# Designing a minibinder for RhsA

The target is the putative deoxyribonuclease RhsA from Enterobacterales.

Target sequence: MISRLFSNAPVILPCFCGQYEDEESGLFYNRHRYYDRETGQYLSPDPLGLNGGLNPYSYVHNPANWVDPLGLTGCPTNSIKYGELDHLGRPTGVHATLDKGHINMGTHANPDIQPPGFITGKGSNRARGHLLGRQLGGSGDDVRNLVTLQQRPANTPVMSGVEGRIRKALEQGEVVEMSSIPIYKGPSRKPAGITMKAEGSGGFFEYVTVLNPPGI

Starting binder sequence: MVLEEPLFLEIPPGASPEERARLMAEFEARIRDQVLEIVDLKRNNPNYKGPTSLEASYPPSGGVRYRVTVEQ

Here is the predicted structure of the unmutated complex.
Amino acid sequence: MISRLFSNAPVILPCFCGQYEDEESGLFYNRHRYYDRETGQYLSPDPLGLNGGLNPYSYVHNPANWVDPLGLTGCPTNSIKYGELDHLGRPTGVHATLDKGHINMGTHANPDIQPPGFITGKGSNRARGHLLGRQLGGSGDDVRNLVTLQQRPANTPVMSGVEGRIRKALEQGEVVEMSSIPIYKGPSRKPAGITMKAEGSGGFFEYVTVLNPPGI
Amino acid sequence: MVLEEPLFLEIPPGASPEERARLMAEFEARIRDQVLEIVDLKRNNPNYKGPTSLEASYPPSGGVRYRVTVEQ
Repeated sequence: MISRLFSNAPVILPCFCGQYEDEESGLFYNRHRYYDRETGQYLSPDPLGLNGGLNPYSYVHNPANWVDPLGLTGCPTNSIKYGELDHLGRPTGVHATLDKGHINMGTHANPDIQPPGFITGKGSNRARGHLLGRQLGGSGDDVRNLVTLQQRPANTPVMSGVEGRIRKALEQGEVVEMSSIPIYKGPSRKPAGITMKAEGSGGFFEYVTVLNPPGI
Repeated sequence: MVLEEPLFLEIPPGASPEERARLMAEFEARIRDQVLEIVDLKRNNPNYKGPTSLEASYPPSGGVRYRVTVEQ
């Protein structure tokens, strides 16, 4: 069995969504990762990092942590975490814990946002692709959630198919922990692919890497 | 090309959390390398009928296998 991104075991964490109060010297975040109380900054992503994507509270521990000091399954109902843009201004991924309350709570891609590498023009086969889809609660107004994809086949039907299957699991009452992580070749502004992982409380599972080659 | 066999991840029973994370990071690096290779093949060969996604499955023996999914 594949372990979850950060743990195979459910973790008991107080679910104070929007904040997690921990007296352990600022190693805990209230969003996505440990929050350094002194700087008011998120720590760098854990390599497994966004296993705490439910809640900003992340691990102290290295990527191997299926053990849970327990920020791992945070507050499942509220937690969408957009990774910060990298040094080239590119989205770095989204982690979320979703339930049926997230269905259709996202927004359409804002046409005033040009994701890195976006080219306008008739017939370009380009899309402002959500890393977390609108139908799953993903923002179309957050530059951290938008990448340039081929409209076909990467955005539709490949990526939208994965999103549709996740939505069905939510409709069936599962809580789904998921991530959507772009893969870049060197300094390329567009991702070469997007790895989508999802695990549901009722056994739902997706681990799909969408390919996004250069358009013709 | 990438098929299920070359990208098999097996995590030994009883692996420590550190061992699991290391194996997973290595697997993800192999996935990344495979994606980049496929993208270059499609860029350089417009008629290349390579995959549009790589999908993992759970075999009964444990682990993860990528299966190539090709779409029209």

All structures and binding outcomes here are computational predictions, not assay results.

## Lys42→Arg + Ser53→Thr

In the starting binder, our first parent, helix residue Lys42 rests against target Pro213, while strand residue Ser53 grazes target Val158, Val208, Thr209 and Leu211. With both substitutions, predicted affinity falls, so the parent stays. The candidate has no reliable pose, leaving the cause open, though both replacements are bulkier and might crowd their sites.

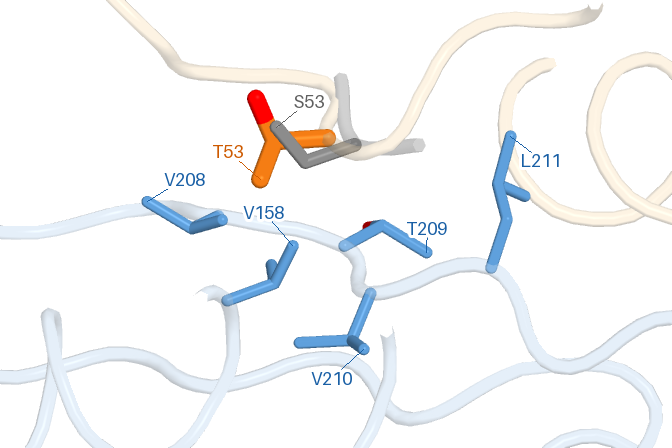
Ser53→Thr on the parent's pose, with the old side chain gray, the new one orange, and target Val158 and Val208 through Leu211 blue. Dashes in these pictures mark polar contacts in a single prediction; the discussion ignores those that don't recur across predictions.

## Arg32→Glu + Asp40→Thr

On the binder's helix, Arg32 lies against target Ile183, and Asp40 forms a salt bridge with target Lys185. The change sharply decreases predicted affinity and is discarded. No dependable pose emerges. Neutral threonine cannot keep the salt bridge, a plausible cost, but the substitutions are not separated.

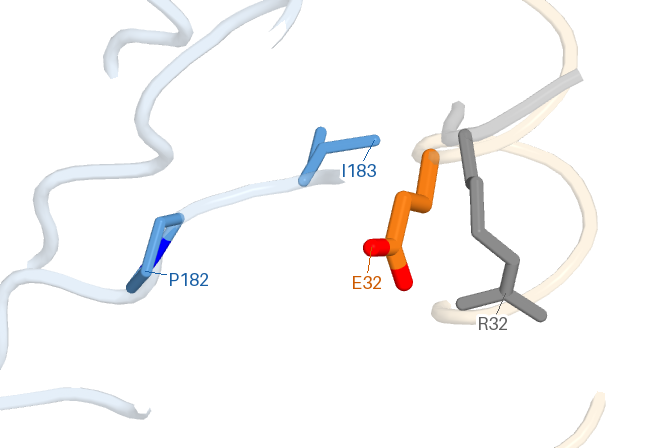
Arg32→Glu on the parent's pose, beside target Pro182 and Ile183.

## Ile38→Gln + Tyr58→Leu

The binder's Ile38 meets target Leu211 from the helix, and its loop residue Tyr58 touches target Ile2 and Phe205. With these substitutions installed, the binder is predicted to be superior, and it becomes the parent.

Gln38 still meets Leu211, while Leu58 keeps only Phe205. The pose shifts: binder Lys42 gains target Pro214, but binder Val39 and Pro51 lose target Pro213 and Leu211, respectively. Compact, nonpolar leucine may suit Phe205, although neither substitution can claim the credit alone.

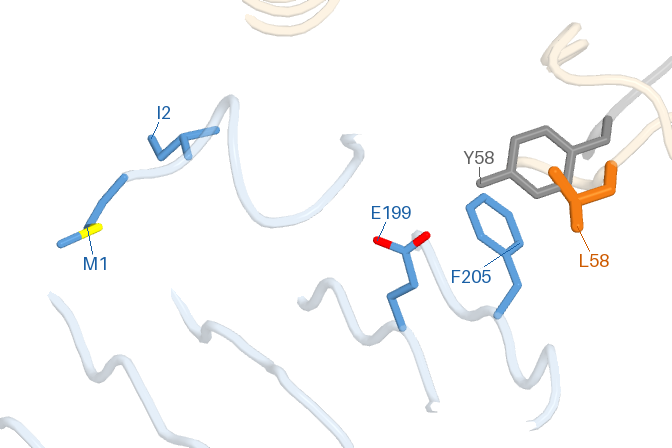
Tyr58→Leu with target Met1, Ile2, Glu199 and Phe205.

## Pro51→Ser + Glu55→Val

Binder Pro51, in the loop before the contacting strand, now only brushes target Leu211; Glu55, on that strand, lies against target Val208. With this pair, computed affinity drops, and the parent is kept.

Both contacts persist, but the shifted pose brings binder Leu58 against target Arg4 and binder Arg43 near the like-charged target Lys185. Repulsion may contribute, as may a loop loosened by losing proline.

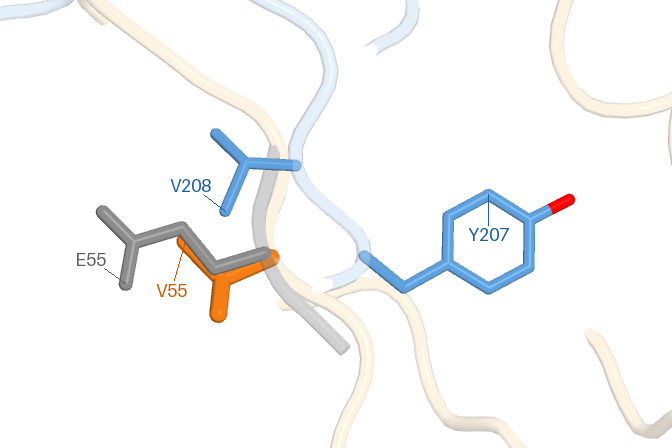
Glu55→Val beside target Tyr207 and Val208.

## Arg32→Pro + Glu55→Ile

In this parent, Arg32 touches target Ile183 and hydrogen-bonds to the backbone of target Tyr184, while Glu55 contacts target Val208. The change greatly decreases expected affinity and is dropped. The candidate cannot be placed with confidence. Proline is the likelier culprit, since it lacks the amide hydrogen needed in the middle of a helix.

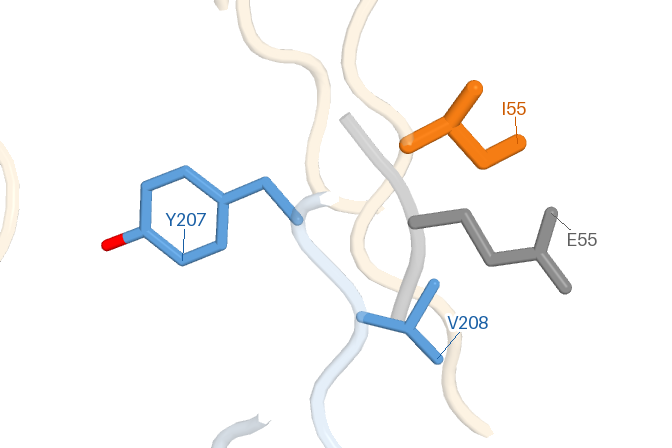
Glu55→Ile on the parent's pose, near target Tyr207 and Val208.

## Ala21→Glu + Ser53→Pro

The binder's helix residue Ala21 has no steady partner, and its Ser53 skims target Val158, Val208, Thr209 and Leu211. With both installed, the binder is predicted to be far inferior, so neither is kept. Its pose is uncertain. Position 53 sits between residues that hydrogen-bond to the target's backbone, and proline here may distort that pairing.

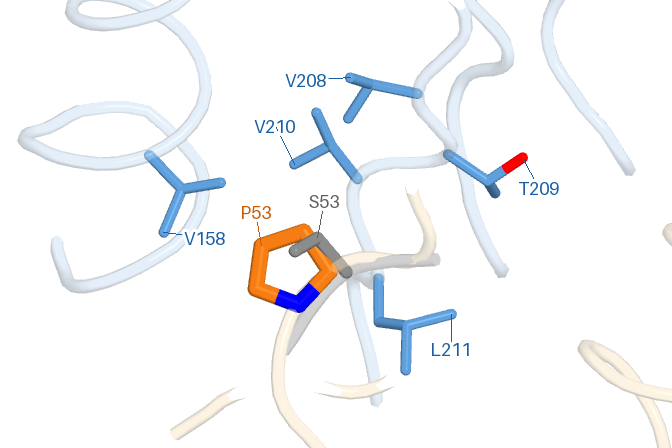
Ser53→Pro with target Val158 and Val208 through Leu211.

## Glu55→Pro + Tyr66→Phe

Binder Glu55 touches target Val208, whereas Tyr66, on another strand, has no lasting target contact in this parent. With these substitutions, modelled affinity stays about where it was, and the parent stands.

Pro55 only grazes target Tyr207 and Val208, and Phe66 remains unengaged. In the shifted pose, binder Val35 and Pro51 gain target Thr209 and Leu211, perhaps compensating. Glutamate at position 55 seems dispensable.

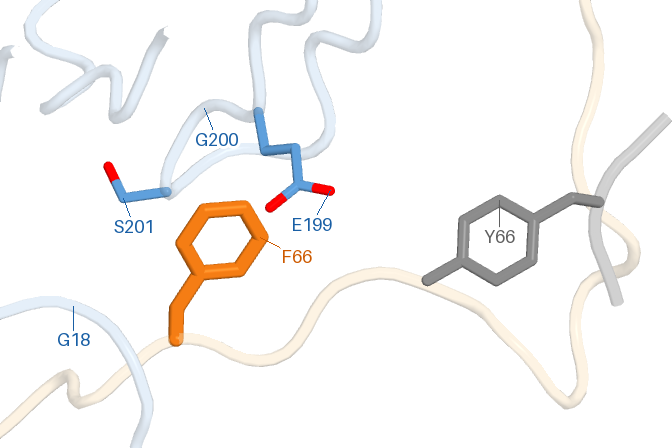
Tyr66→Phe near target Gly18, Glu199, Gly200 and Ser201, with the parent overlaid on the new pose.

## Met24→Gln + Leu36→Glu

From the binder's helix, Met24 leans on target Tyr207 and Leu36 on target Lys185. The change steeply decreases predicted affinity and is rejected. No trustworthy pose remains. Glutamate might seem a natural partner for lysine, but leucine probably covers its hydrocarbon stem, and making both binder residues polar may sacrifice hydrophobic packing.

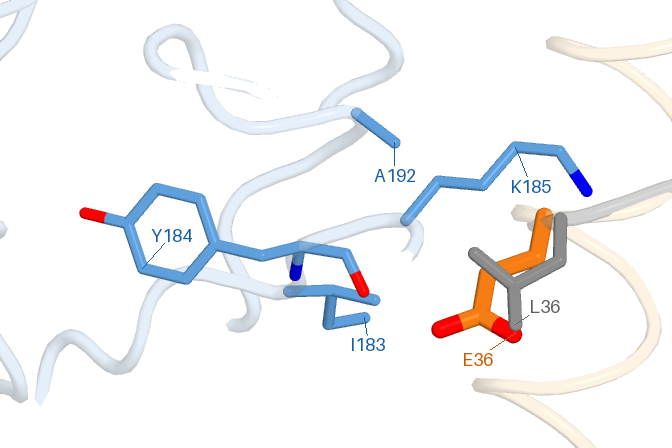
Leu36→Glu on the parent's pose, by target Ile183, Tyr184, Lys185 and Ala192.

## Glu28→Arg + Arg43→Ala

Binder Glu28 packs and forms a salt bridge with target Lys197; Arg43, further along the helix, lightly touches target Lys185 and Pro214. With this pair installed, the binder is expected to be roughly equivalent, so the parent remains.

The pose shifts, Arg28 meets target Glu24, and Ala43 just reaches Pro214. The Lys197 bridge appears replaceable, perhaps because arginine finds an acidic neighbor.

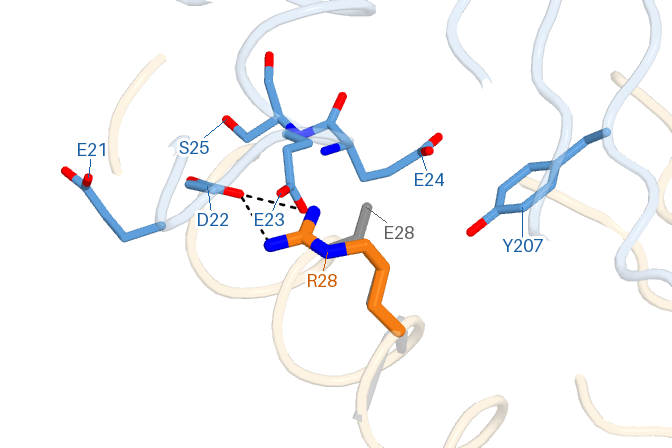
Glu28→Arg near target Glu21 through Ser25 and Tyr207, with the parent overlaid on the new pose.

## Gln38→Ile + Glu55→Gln

The binder's Gln38 and Glu55 contact target Leu211 and Val208, respectively. With isoleucine restored and the glutamate neutralized, predicted affinity holds about steady, and the parent is unchanged.

Both contacts survive a shift in pose. Since reverting position 38 has little apparent cost, Leu58 may account for the earlier gain, though Gln55 clouds the comparison.

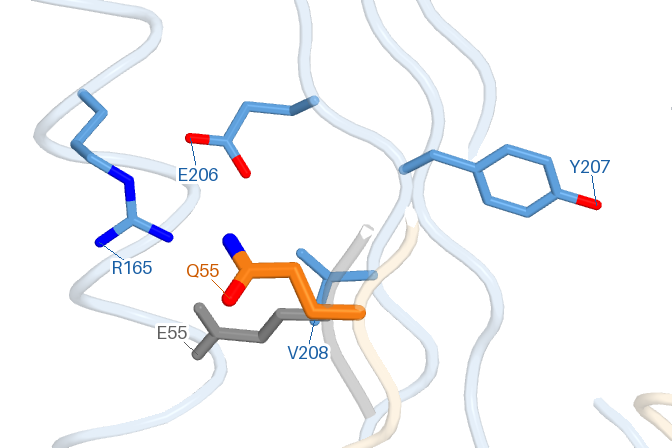
Glu55→Gln with target Arg165, Glu206, Tyr207 and Val208.

## Arg43→Lys + Leu54→Tyr

Binder Arg43 brushes target Lys185 and Pro214, and strand residue Leu54 makes a backbone hydrogen bond with target Thr209. The change does not appreciably alter computed affinity and is not adopted.

Lys43 settles against Pro214. Tyr54 keeps the backbone bond and adds packing with target Thr209 and Leu211, while binder Glu28 gains a hydrogen bond to target Tyr207. A ring apparently fits, but the contacts do not explain why nothing is gained.

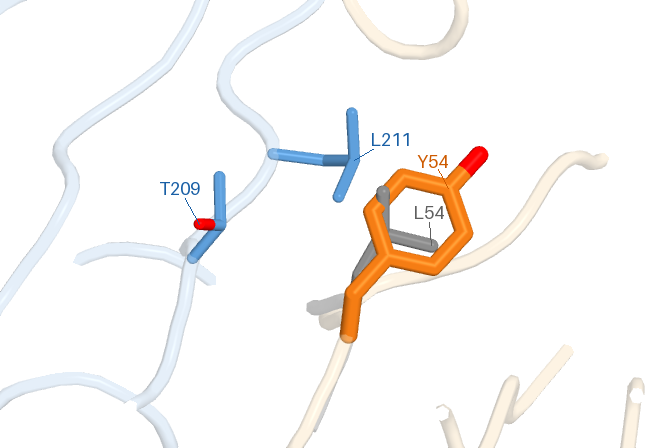
Leu54→Tyr beside target Thr209 and Leu211, with the parent overlaid on the new pose.

## Thr52→Asp + Arg67→Tyr

Binder Thr52 starts the contacting strand, touching target Pro153 and bonding backbone to backbone with target Leu211. Arg67, on another strand, has no steady partner. With both installed, the binder is predicted to be superior, and it takes over as parent.

Asp52 keeps the same contacts, and Tyr67 makes no stable ones. As the pose shifts, binder Val35 gains target Thr209, Val39 trades target Pro214 for Pro213, and Lys42 leaves Pro214. These exchanges offer no clear explanation; the benefit could be indirect, through the binder's own fold.

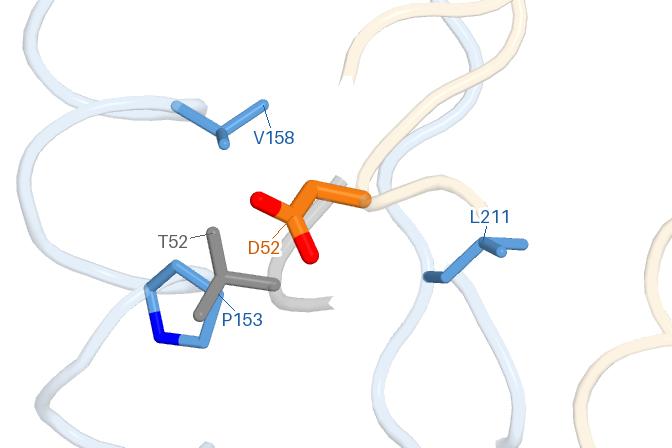
Thr52→Asp with target Pro153, Val158 and Leu211.

## Arg20→Val + Ala56→Met

On the binder's helix, Arg20 makes no lasting target contact. Strand residue Ala56 packs against target Tyr207 and hydrogen-bonds to its backbone. With these substitutions, expected affinity falls, and the parent is retained.

Met56 keeps both interactions in a shifted pose, and Val20 stays unengaged. Methionine may be too long for this site, or valine, a poor helix former, may unsettle the helix.

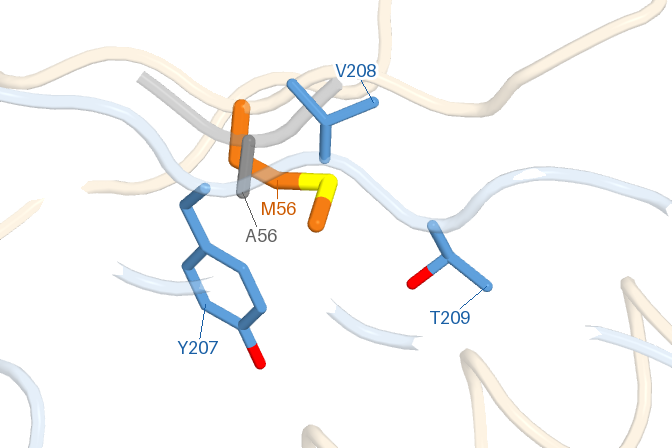
Ala56→Met near target Tyr207, Val208 and Thr209, with the parent overlaid on the new pose.

## Phe27→Tyr + Leu54→Phe

The binder's helix residue Phe27 lies against target Tyr207, and its Leu54 pairs with the backbone of target Thr209. The change markedly decreases predicted affinity and is set aside. There is no convincing pose. Because position 54 tolerated tyrosine earlier, suspicion falls on Tyr27, whose hydroxyl may be hard to bury.

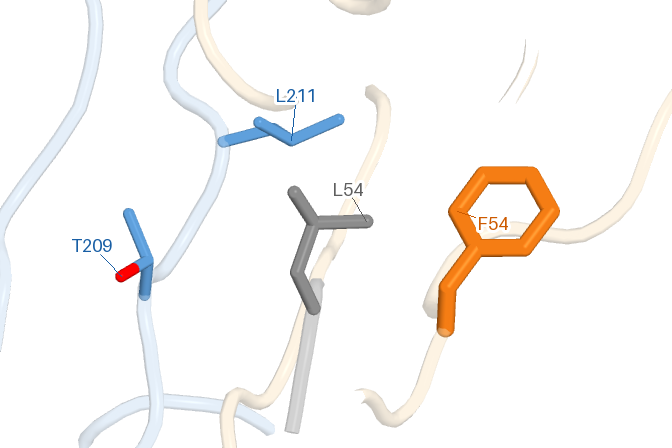
Leu54→Phe on the parent's pose, beside target Thr209 and Leu211.

## Gly50→Tyr + Ala56→Val

Binder Gly50, in a loop, has no steady target contact, while Ala56 engages target Tyr207 through both side chain and backbone. With this pair installed, the binder is modelled as superior and becomes the parent.

Tyr50 now lies against target Pro213 and Pro214, and Val56 keeps both interactions with Tyr207. In the shifted pose, binder Leu36 gains target Ile183, among other exchanges, and binder Arg32 loses its bond to target Tyr184. Aromatic rings stack well on proline, and compact valine favors strands, so either substitution could help.

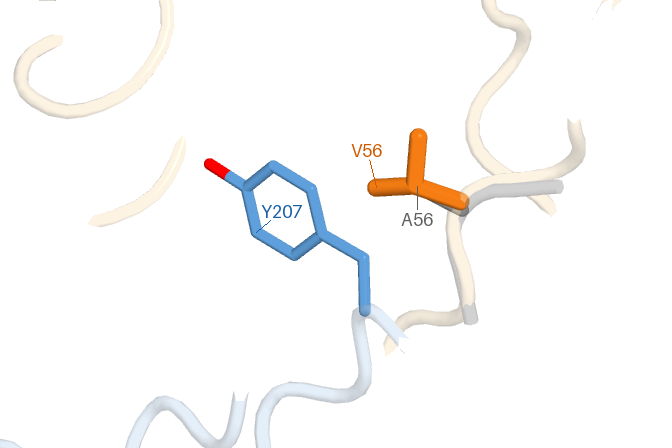
Ala56→Val against target Tyr207.

## Arg32→Glu + Gln38→Met

Binder Arg32 still contacts target Ile183, but Gln38 now scarcely reaches target Leu211. With these substitutions, predicted affinity is essentially unchanged, and the parent stays.

Glu32 keeps Ile183 and Met38 packs against Leu211, while binder Ile31 loses target Thr209. Tolerance of Glu32 suggests that Asp40→Thr drove the earlier steep loss, although the parent has since changed.

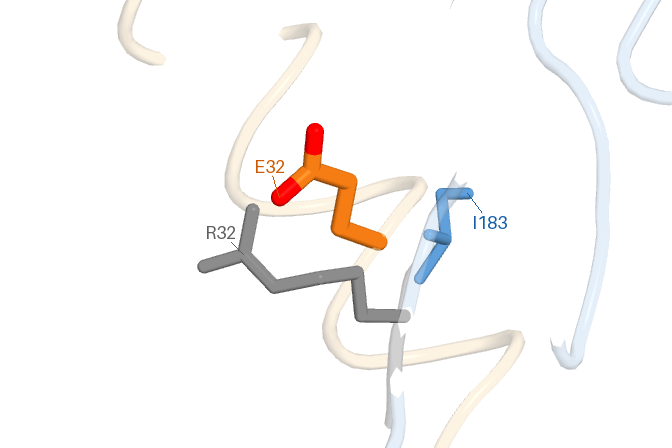
Arg32→Glu beside target Ile183.

## Lys42→Ala + Glu55→Val

The binder's Lys42 touches target Pro214, and its Glu55 touches target Val208. The change leaves computed affinity much the same and is not carried forward.

Both contacts persist as the pose shifts, and binder Gln38 regains target Leu211. Neither charge seems necessary, and tolerance of Val55 points tentatively to Pro51→Ser in the earlier loss.

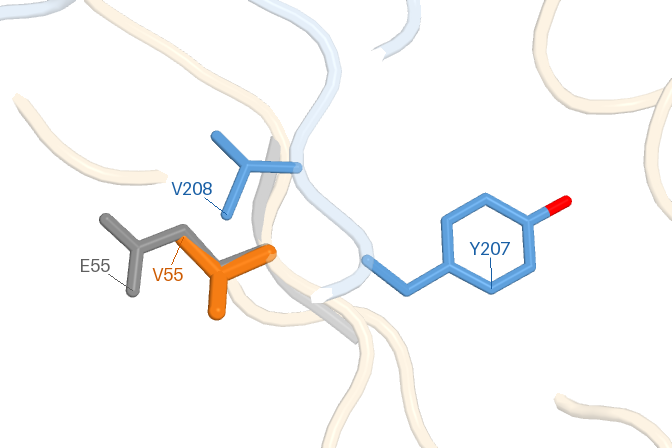
Glu55→Val with target Tyr207 and Val208.

## What the target wants from a binder

The best design carries Ile38→Gln + Gly50→Tyr + Thr52→Asp + Ala56→Val + Tyr58→Leu + Arg67→Tyr. It is predicted to bind far better than the starting binder, with a confidently modelled interface.

Final binder sequence: MVLEEPLFLEIPPGASPEERARLMAEFEARIRDQVLEQVDLKRNNPNYKYPDSLEVSLPPSGGVRYYVTVEQ

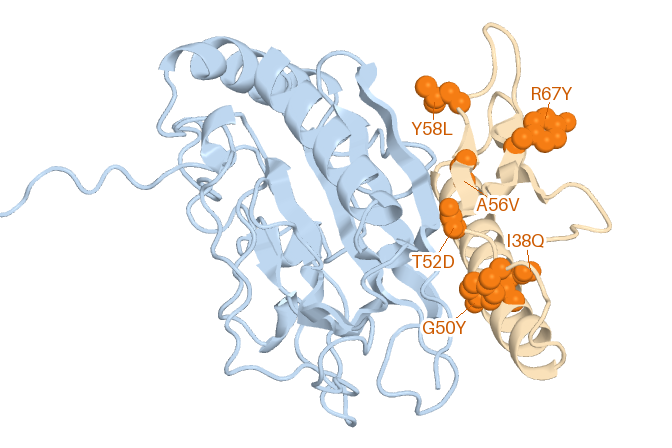
The final complex, with the target pale blue, the binder pale orange, and side chains that differ from the start as orange spheres.

The predictions favor a binder strand whose positions 52, 54 and 56 pair with the backbone of target Leu211, Thr209 and Tyr207. Beside it, a helix supplies nonpolar side chains: Phe27 and Ile31 on target Tyr207, Val35 on target Ile183, Ala192 and Leu211, and Leu36 and Val39 along target Lys185. Binder Asp40 pairs with that lysine and seems worth keeping.

Although substitutions were only tested in pairs, the favored designs have aspartate at binder position 52, compact valine at 56, leucine at 58 against target Phe205, and an aromatic ring at 50 against target Pro213 and Pro214. Binder positions 28, 38, 43 and 55 appear permissive.

The predictions caution against proline at binder positions 32 or 53, extra bulk at 42 and 53 together, polar replacements at 24, 27 or 36, methionine at 56, and giving up Asp40 or Pro51.